# A nanobody against a Steroidobacter tetratricopeptide repeat protein

The target is a tetratricopeptide repeat protein from Steroidobacter, a fold of paired helices that often serves as a docking surface for other proteins. The sequence used here may be one domain of it. The binder is a nanobody of 119 residues.

Target sequence: MPEPVPAPVVREPTLSPASRALVNQAQIQLQSKNYPVAASSIERALRIEPGNPLLWIELGKVRQAEGNYVQAENMGRKAASMSVNAPRANSAAWSLIAESLRARGKNVQAREAELRAQGVR

Starting binder: QVQLAETGGGLVQPGGARTLSCAASESGLFFDSLGWYRQAPGKPRELVAEIRSDGRTNYGDSLKGRFTISRDNAANTVNLQMNNLAPEDTALYYCNAREYGGSRAPDYWGQGTQVTVSS

Predicted starting complex, target first:
């Protein structure tokens, strides 16, 4: 008889040292409103770790800050799809989606995203 | 569990400056906001400053212009630069971290560091 399949293990992503340095530089540039340089730093980190949802969330924050709410939502949704077994990262992704939707006046959809960020289905 | 450790408190003369620092035991990428609150004896705890993960800041109404919050994600710290301190700034200053997810997310507090402004 096959053994029971164990429950999925929650596994939150981390950043490599190189990616962490690039994210730190991006956040400095974001605070100075230098959005092209901030985005470029995150995109370099994504070339190192393309499957890390934290990087998609950070890029989405840059798009949100520059007013590109459609791309911010899209990047949040990509991060959400990558964070099924990572509740903390998933909550961060849905929070970004919600903020992007609210900025576009889509308040019903934003509330639905907020509930997902809280873990409500 | 996330641990928050405040440093930088102490006695300062009116008009003086001080920088408070808070070190978090985990990566700050999971925190929706990092911030500082303060509580003077007999008064409720109040917001001093907070900084969101995207760098947006929010200050208590009476504190704008004198205090500046910043975060250093490489060091997992949040700092509060306080300038032109006055006796009414005397309080216990608490570091706070809030995860994403609203009311269901953990909210963490440090033990506080005392700032005392007197001549």
């Amino acid at each position: 008889m096959p053994e029971p399949v164990p429950a999925p293990v929650v596994r939150e992503p981390t950043l490599s040292p190189a990616s962490r340095a690039l994210v730190n530089q991006a956040q400095i540039q974001l605070q100075s409103k230098n959005y092209p340089v901030a985005a470029s730093s995150i995109e370099r980190a994504l070339r190192i770790e393309p499957g890390n949802p934290l990087l998609w969330i950070e890029l989405g924050k840059v798009r949100q800050a520059e007013g590109n709410y459609v791309q911010a939502e899209n990047m949040g949704r990509k991060a959400a799809s990558m964070s099924v077994n990572a509740p903390r990262a998933n909550s961060a992704a849905w929070s970004l989606i919600a903020e992007s939707l609210r900025a576009r006046g889509k308040n019903v959809q934003a509330r639905e995203a907020e509930l997902r960020a809280q873990g409500v289905r | 569990q996330v641990q928050l450790a405040e440093t930088g408190g102490g006695l300062v003369q009116p008009g003086g400056a001080r920088t408070l620092s808070c070190a978090a035991s985990e990566s700050g990428l999971f925190f929706d906001s990092l911030g500082w609150y303060r509580q003077a004896p007999g008064k409720p705890r109040e917001l001093v400053a907070e900084i969101r993960s995207d760098g947006r800041t929010n200050y208590g109404d009476s504190l704008k212009g004198r205090f500046t919050i910043s975060r250093d994600n490489a060091a997992n710290t949040v700092n509060l630069q306080m300038n032109n301190l006055a006796p009414e700034d005397t309080a216990l200053y608490y570091c706070n971290a809030r995860e994403y997810g609203g009311s269901r997310a953990p909210d963490y507090w440090g033990q506080g560091t005392q700032v005392t402004v007197s001549s």

Structures and binding outcomes alike are computed, with the binding calls resting on scores of predicted interfaces; nothing here has been measured. Residues are counted straight along each chain, not by an antibody numbering scheme.

## The site and the starting contacts

The target's surface is mostly helical and rich in charge. Arg20, Lys61, Arg88 and Arg121 supply positive charge, Glu58 and Glu99 supply negative charge, and Leu15, Leu54 and Leu96 offer greasy patches between them. Both chains have a Glu99, so the text always says which is meant.

In the starting model, the binder's CDR1 places Glu26 in a salt bridge with target Arg88, Leu29 against Leu15, and Phe30 against Glu12, Leu54, Arg88 and Ala89. In CDR2, Arg52 and Arg56 pair with target Glu99, Ser53 hydrogen-bonds to Lys61, and Asp54 sits near target Glu99, a like charge. In CDR3, binder Glu99 pairs with Arg88, Tyr100 hydrogen-bonds to Lys61 and lies on Ser91, Ala92 and Ser95, and Arg104 rests on Gln118.

Each mutant below is built on the best design so far and compared with it.

## CDR2 and CDR3 at the charged residues

For the S53D, E99D mutant, the predicted binding affinity declines sharply. Ser53 had hydrogen-bonded to Lys61, and binder Glu99 had both paired with and lain against Arg88. The model gives no trustworthy placement for the new side chains, so their contacts can't be read. Aspartate keeps glutamate's charge on a shorter side chain, which may not reach Arg88 as well. The starting design stays in place.

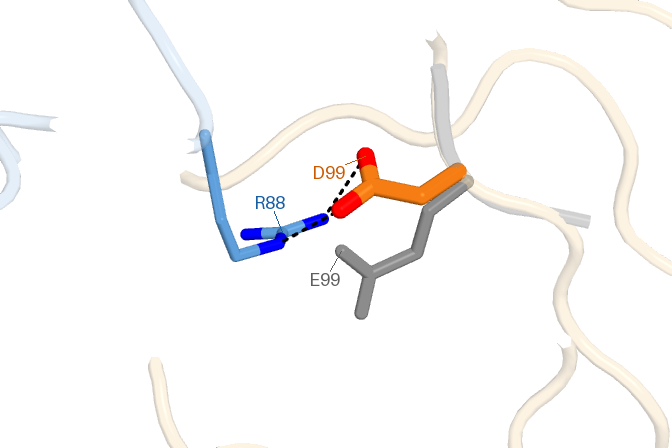
E99D in the binder, with the old side chain in gray, the new one in orange and target Arg88 in blue. Dashes in these pictures mark polar contacts in a single prediction; the text follows the consensus of the predictions, so the two can differ.

So here's the deal with the R56Y, R104H mutant: it is predicted to bind the target worse. Arg56 loses its salt bridge with target Glu99, and Tyr56 finds no steady contact in its place. His104 likewise fails to replace Arg104's packing on Gln118, and the whole pose shifts. Tyrosine has no positive charge to offer the glutamate, a likely part of the problem. Neither replacement is kept.

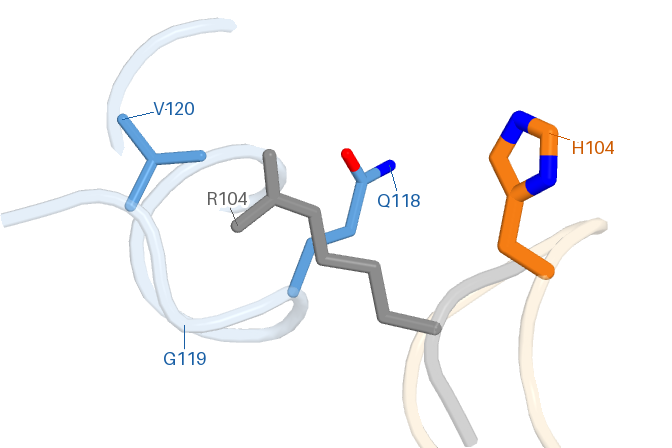
R104H in the binder, near target Gln118, Gly119 and Val120.

## The CDR1 aromatic and the tip of CDR2

Predicted binding verdict, F30Y and I51T in the binder: about steady. Tyr30 still lies on Leu54, Arg88 and Ala89, and its side chain gains a hydrogen bond to the backbone of Pro13, while the packing on Glu12 goes. Residue 51 has no steady target contact before or after, and Ser53 loses its bond to Lys61. The retained aromatic ring probably explains why so little changes. The best design so far keeps Phe30 and Ile51.

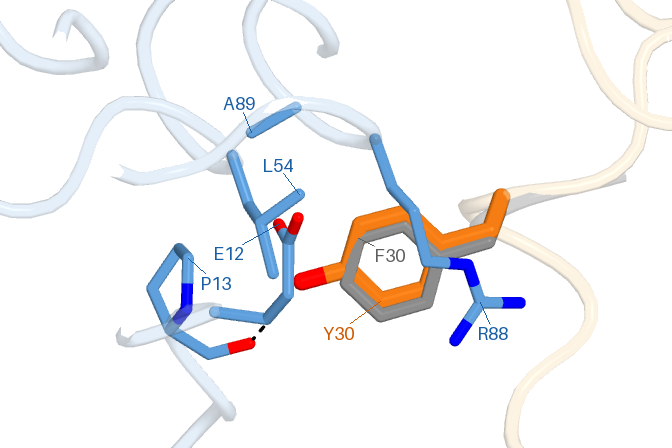
F30Y in the binder, near target Glu12, Pro13, Leu54, Arg88 and Ala89.

According to the prediction, the D54F, S103P mutant binds the target better than the best design so far, and both replacements are carried forward. Asp54 had been a like charge near target Glu99; Phe54 instead packs on Lys61, Leu96 and Glu99. Removing that repulsion and adding a greasy surface is a plausible source of the gain. Pro103 only grazes Gln118, so its share is unclear. Elsewhere, binder Glu99 adds a salt bridge with Arg121, and the backbone of Tyr100 hydrogen-bonds to Ser91 and Arg121. Phe30's contact with Glu12, Ser53's bond to Lys61 and Arg104's packing on Gln118 are lost.

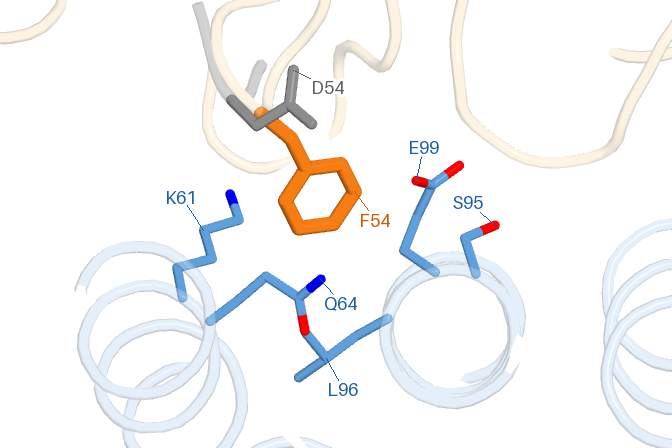
D54F in the binder, near target Lys61, Gln64, Ser95, Leu96 and Glu99, with the old binder laid onto the new pose.

The predicted binding call for E26Q, F54R against the target is a large loss. Gln26 keeps a hydrogen bond to Arg88 but not the salt bridge. Arg54 packs on Lys61 and hydrogen-bonds to Gln64, giving up Leu96 and target Glu99. Placing one positive side chain against another is probably unfavorable. Ser53 and Phe30 recover their contacts with Lys61 and Glu12, yet Arg56 loses target Glu99 and binder Glu99 loses Arg121. The design with Glu26 and Phe54 remains the best.

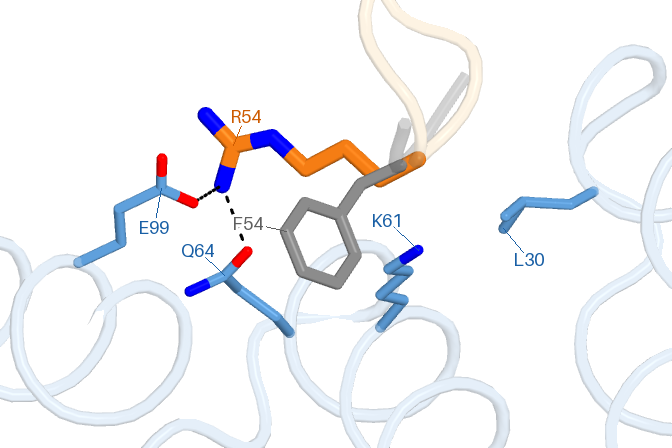
F54R in the binder, near target Leu30, Lys61, Gln64 and Glu99, with the old binder laid onto the new pose.

## The CDR3 loop

For the E99L, G101Q mutant, the predicted binding affinity falls a long way. Binder Glu99 had paired with Arg88 and Arg121, and the backbone of Gly101 had hydrogen-bonded to Ser91. No dependable pose comes out for the mutant. Leucine has no charge with which to answer the two arginines, a probable cost, though the glutamine arrives at the same time and can't be cleared. Both positions stay as they were.

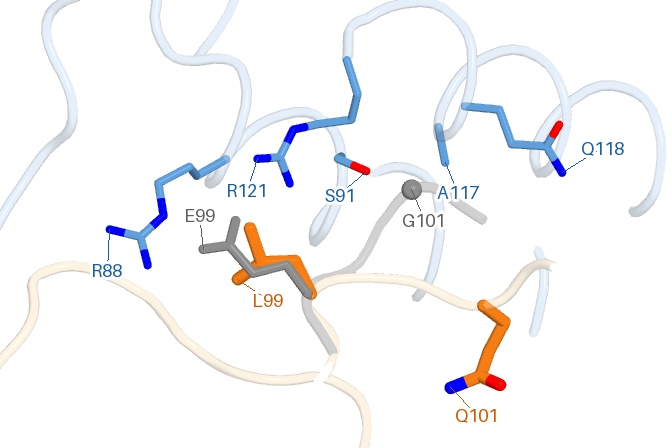
G101Q and E99L in the binder, near target Arg88, Ser91, Ala117, Gln118 and Arg121, with the mutant laid onto the earlier design's pose.

So here's the deal with the G101D, P106L mutant: it is predicted to bind the target much worse. Asp101 forms a salt bridge with Arg102 but also comes close to target Glu99, a like charge that may offset the benefit. Pro106 had packed on Arg121, and Leu106 has no steady contact. The pose moves, costing Tyr100 its packing on Ser95 and its backbone bond to Ser91, and binder Glu99 its pairing with Arg121. Neither change is retained.

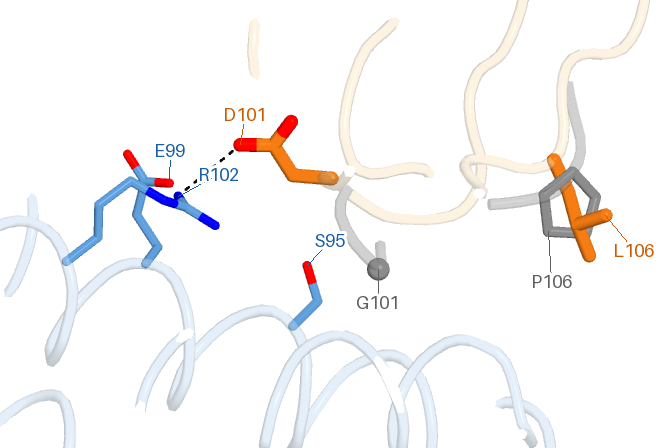
G101D and P106L in the binder, near target Ser95, Glu99 and Arg102, with the old binder laid onto the new pose.

Predicted binding verdict, S27H and G102K in the binder: worsened. This is despite a wealth of new contacts. His27 hydrogen-bonds to Asn24, where Ser27 only brushed Arg20. Lys102 packs on Pro87, Ser91, Ala117, Gln118 and Gly119, and hydrogen-bonds to Asn90 and to the backbone of Arg116. Against that, binder Glu99 loses Arg121, Tyr100 loses its backbone bond to Ser91, and Ala74 loses Asn24. The new contacts may come at the expense of the older ones. Ser27 and Gly102 stay.

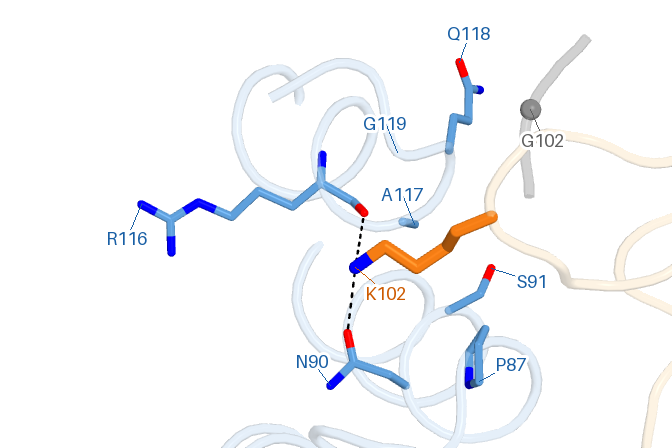
G102K in the binder, near target Pro87, Asn90, Ser91, Arg116, Ala117, Gln118 and Gly119, with the old binder laid onto the new pose.

## Tyr100 and the residues around it

According to the prediction, the L34F, Y100W mutant binds the target far worse than the best design so far. Tyr100 had hydrogen-bonded to Lys61 and packed on Ser91, Ala92 and Ser95, while Leu34 had no steady target contact. The mutant's pose is too uncertain to interpret. Tryptophan is aromatic too, but larger and without tyrosine's hydroxyl, so it may fit this spot poorly. The best design is unchanged.

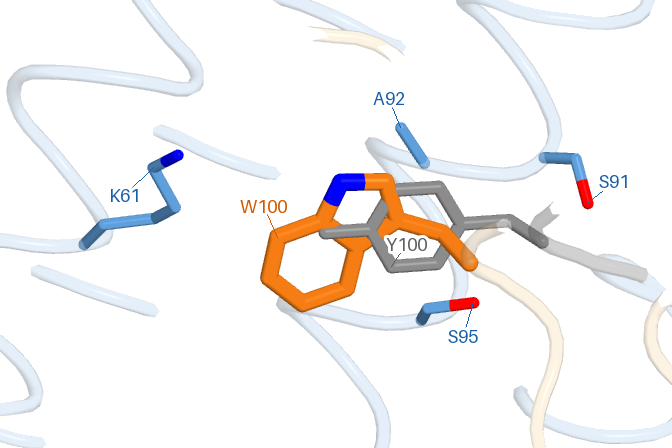
Y100W in the binder, near target Lys61, Ser91, Ala92 and Ser95.

The predicted binding call for F30Y, Y100N against the target is a large loss. Again no reliable pose emerges. F30Y made little difference earlier, alongside I51T and before Phe54 was present, so suspicion leans toward position 100 without settling there. Asparagine is smaller and has no ring to cover Ser91, Ala92 and Ser95. Phe30 and Tyr100 are both kept.

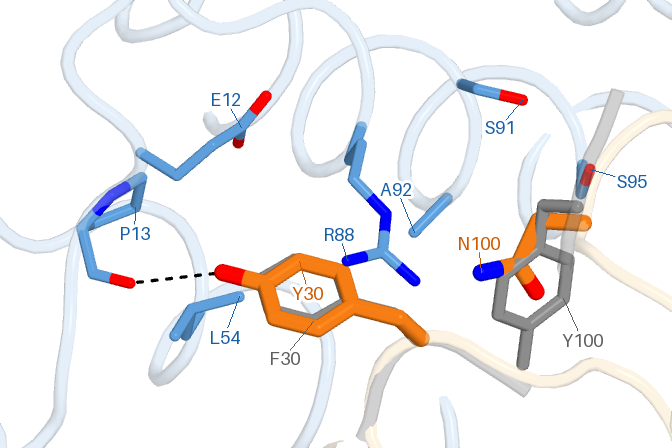
F30Y and Y100N in the binder, near target Glu12, Pro13, Leu54, Arg88, Ser91, Ala92 and Ser95.

For the S53D, A105G mutant, the predicted binding affinity declines. Asp53 does form a salt bridge with Lys61, as opposite charges should, where Ser53 had no steady contact in this background. However, Phe54 comes off Leu96, binder Glu99 loses Arg121, and Tyr100 loses its backbone bond to Ser91. One new ion pair apparently doesn't cover those losses. Residue 105 touches nothing steadily in either version. The earlier design stands.

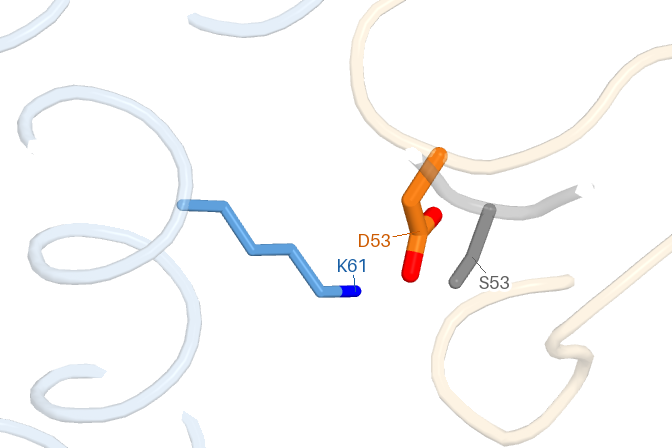
S53D in the binder, near target Lys61.

So here's the deal with the L29N, F54M mutant: it is predicted to bind the target worse. Leu29 had packed on Leu15 and Glu58; Asn29 merely skims Leu15 and Leu54. Met54 keeps Lys61 and picks up Gln64 but leaves Leu96 and target Glu99. Arg56 also loses target Glu99. Asparagine is polar and suits a leucine-lined spot less well, though the two replacements can't be separated. Leu29 and Phe54 remain.

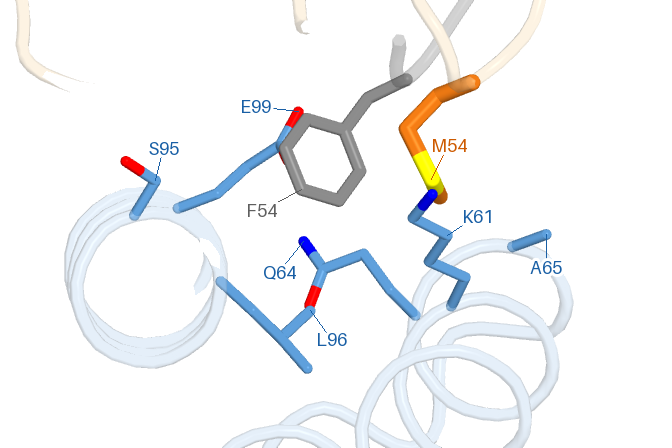
F54M in the binder, near target Lys61, Gln64, Ala65, Ser95, Leu96 and Glu99.

Predicted binding verdict, Y100S and P106Y in the binder: much worsened. Tyr100 had its contacts with Lys61, Ser91, Ala92 and Ser95, and Pro106 had packed on Arg121. The model can't place the mutant with any assurance. Serine keeps a hydroxyl but loses the ring and most of the size, which probably strips away the packing. Neither replacement goes forward.

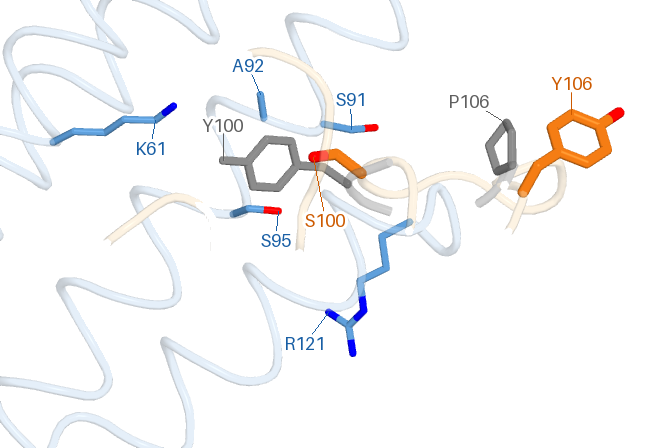
Y100S and P106Y in the binder, near target Lys61, Ser91, Ala92, Ser95 and Arg121.

## CDR1 beside Leu15 and Leu54, with its CDR2 and CDR3 partners

According to the prediction, the F30Q, R52N mutant binds the target far worse than the best design so far. Gln30 has no steady contact where Phe30 had covered Leu54, Arg88 and Ala89. Asn52 actually gains a hydrogen bond to target Glu99, which Arg52 had only grazed in this background. The pose shifts, and Glu26 and Leu29 lose Arg88 and Leu15. Swapping an aromatic ring for a polar chain likely removes needed packing. Phe30 and Arg52 are retained.

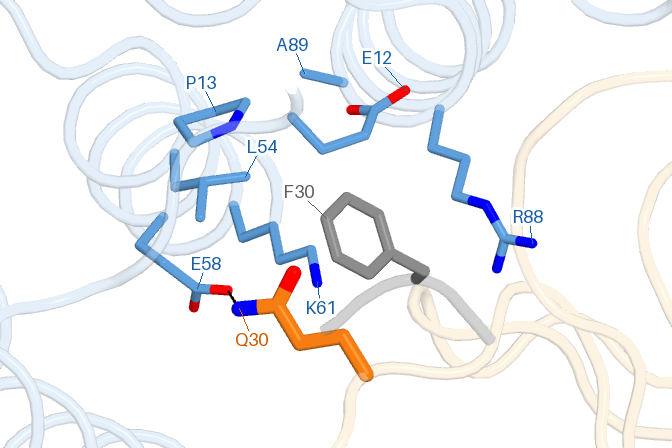
F30Q in the binder, near target Glu12, Pro13, Leu54, Glu58, Lys61, Arg88 and Ala89.

The predicted binding call for L29R, R56G against the target is a large loss. Leu29 had packed on Leu15 and Glu58, and Arg56 had paired with target Glu99. There is no confident model to show what Arg29 does. Glycine has no side chain to hold the glutamate, so losing that pairing is a reasonable suspect. The best design is still the one carrying D54F and S103P.

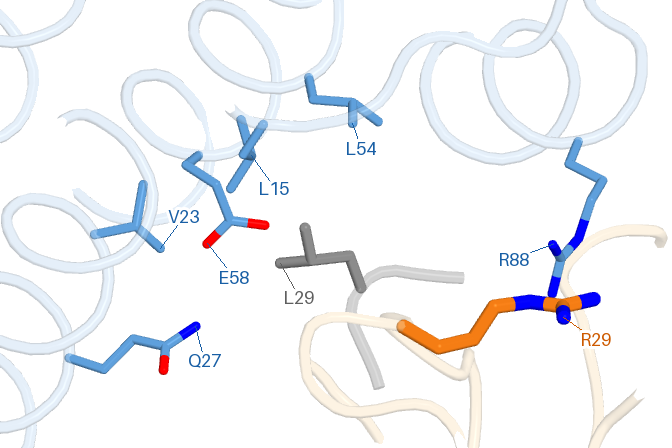
L29R in the binder, near target Leu15, Val23, Gln27, Leu54, Glu58 and Arg88, with the mutant laid onto the earlier design's pose.

For the L29D, L34M mutant, the predicted binding affinity improves, and both replacements are carried forward. Asp29 forms a salt bridge with Arg20 and packs on Leu54, though it also sits near Glu58, a like charge. The new ion pair is the likeliest benefit, since residue 34 has no steady target contact before or after. The gain comes even though Glu26 loses Arg88, binder Glu99 loses Arg121, and Tyr100 loses its backbone bond to Ser91.

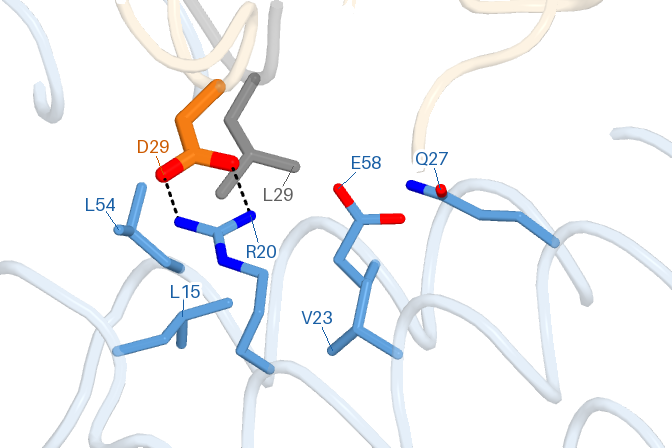
L29D in the binder, near target Leu15, Arg20, Val23, Gln27, Leu54 and Glu58.

So here's the deal with the T57I, E99D mutant: it is predicted to bind the target much worse. Binder Glu99 had still been paired with Arg88, and Thr57 had no steady target contact. No usable pose is available. The shorter aspartate may again fall short of Arg88, but isoleucine's effect is unknown. Thr57 and Glu99 stay.

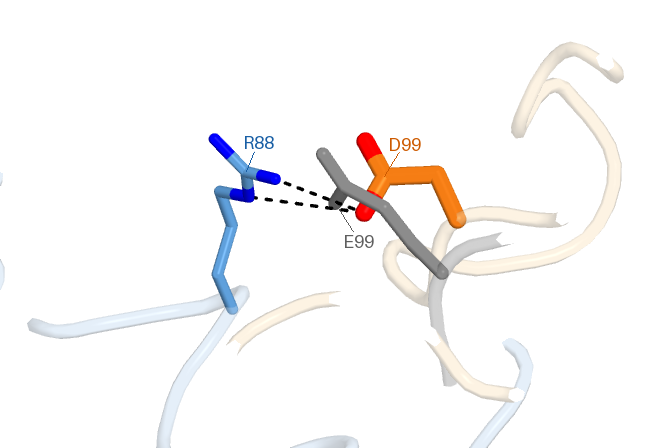
E99D in the binder, near target Arg88.

Predicted binding verdict, D29S and F54L in the binder: much worsened. Ser29 only skirts Glu58 and Lys61, so the salt bridge with Arg20 is gone. Leu54 holds Lys61 but not Leu96 or target Glu99. The pose shifts and Tyr100 leaves Ser91. Serine has no charge for Arg20, and leucine has no aromatic ring; either could contribute. Asp29 and Phe54 remain.

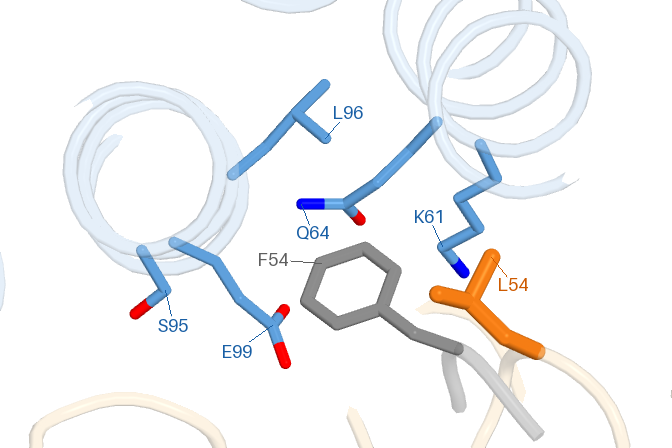
F54L in the binder, near target Lys61, Gln64, Ser95, Leu96 and Glu99.

## The finished interface

The overall best design carries L29D, L34M, D54F and S103P, and is predicted to bind far better than the starting nanobody.

Final binder: QVQLAETGGGLVQPGGARTLSCAASESGDFFDSMGWYRQAPGKPRELVAEIRSFGRTNYGDSLKGRFTISRDNAANTVNLQMNNLAPEDTALYYCNAREYGGPRAPDYWGQGTQVTVSS

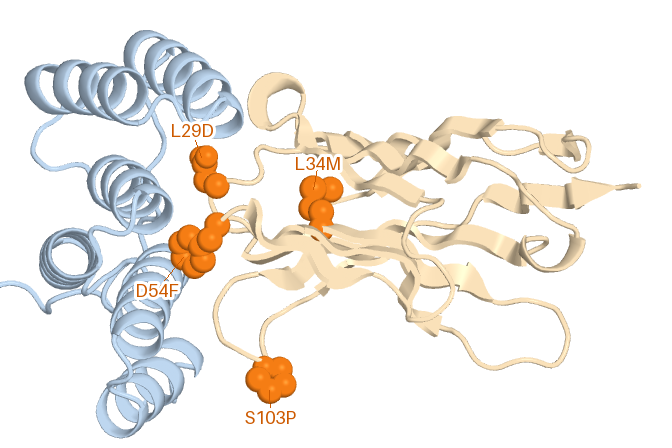
The whole final complex, target in pale blue and binder in pale orange, with the side chains that differ from the start as orange spheres.

## What this target wants from a binder

The predictions favor a ring of matched charges around aromatic packing. At position 54, they favor phenylalanine across Lys61, Leu96 and target Glu99; arginine, methionine and leucine all accompany losses. At 100, they favor tyrosine over tryptophan, asparagine or serine. At 30, an aromatic looks important: tyrosine is roughly neutral in one pairing, while glutamine accompanies a large loss.

For charge, they favor glutamate at 99 facing Arg88, with aspartate failing in two different pairings and leucine in one. They favor arginine at 56 facing target Glu99, and aspartate at 29 facing Arg20, where asparagine, arginine and serine all appear in losing mutants. Glu26's pairing with Arg88 looks dispensable, since the final design does without it.

What to avoid, on these predictions, is a negative charge at 54 or 101 near target Glu99, a side chain added at 101, and replacing Pro106 with leucine or tyrosine. Extra contacts at 53 or 102 are no bargain if the established ones loosen. Nearly every lesson comes from paired replacements, so testing them singly would be the most informative next step.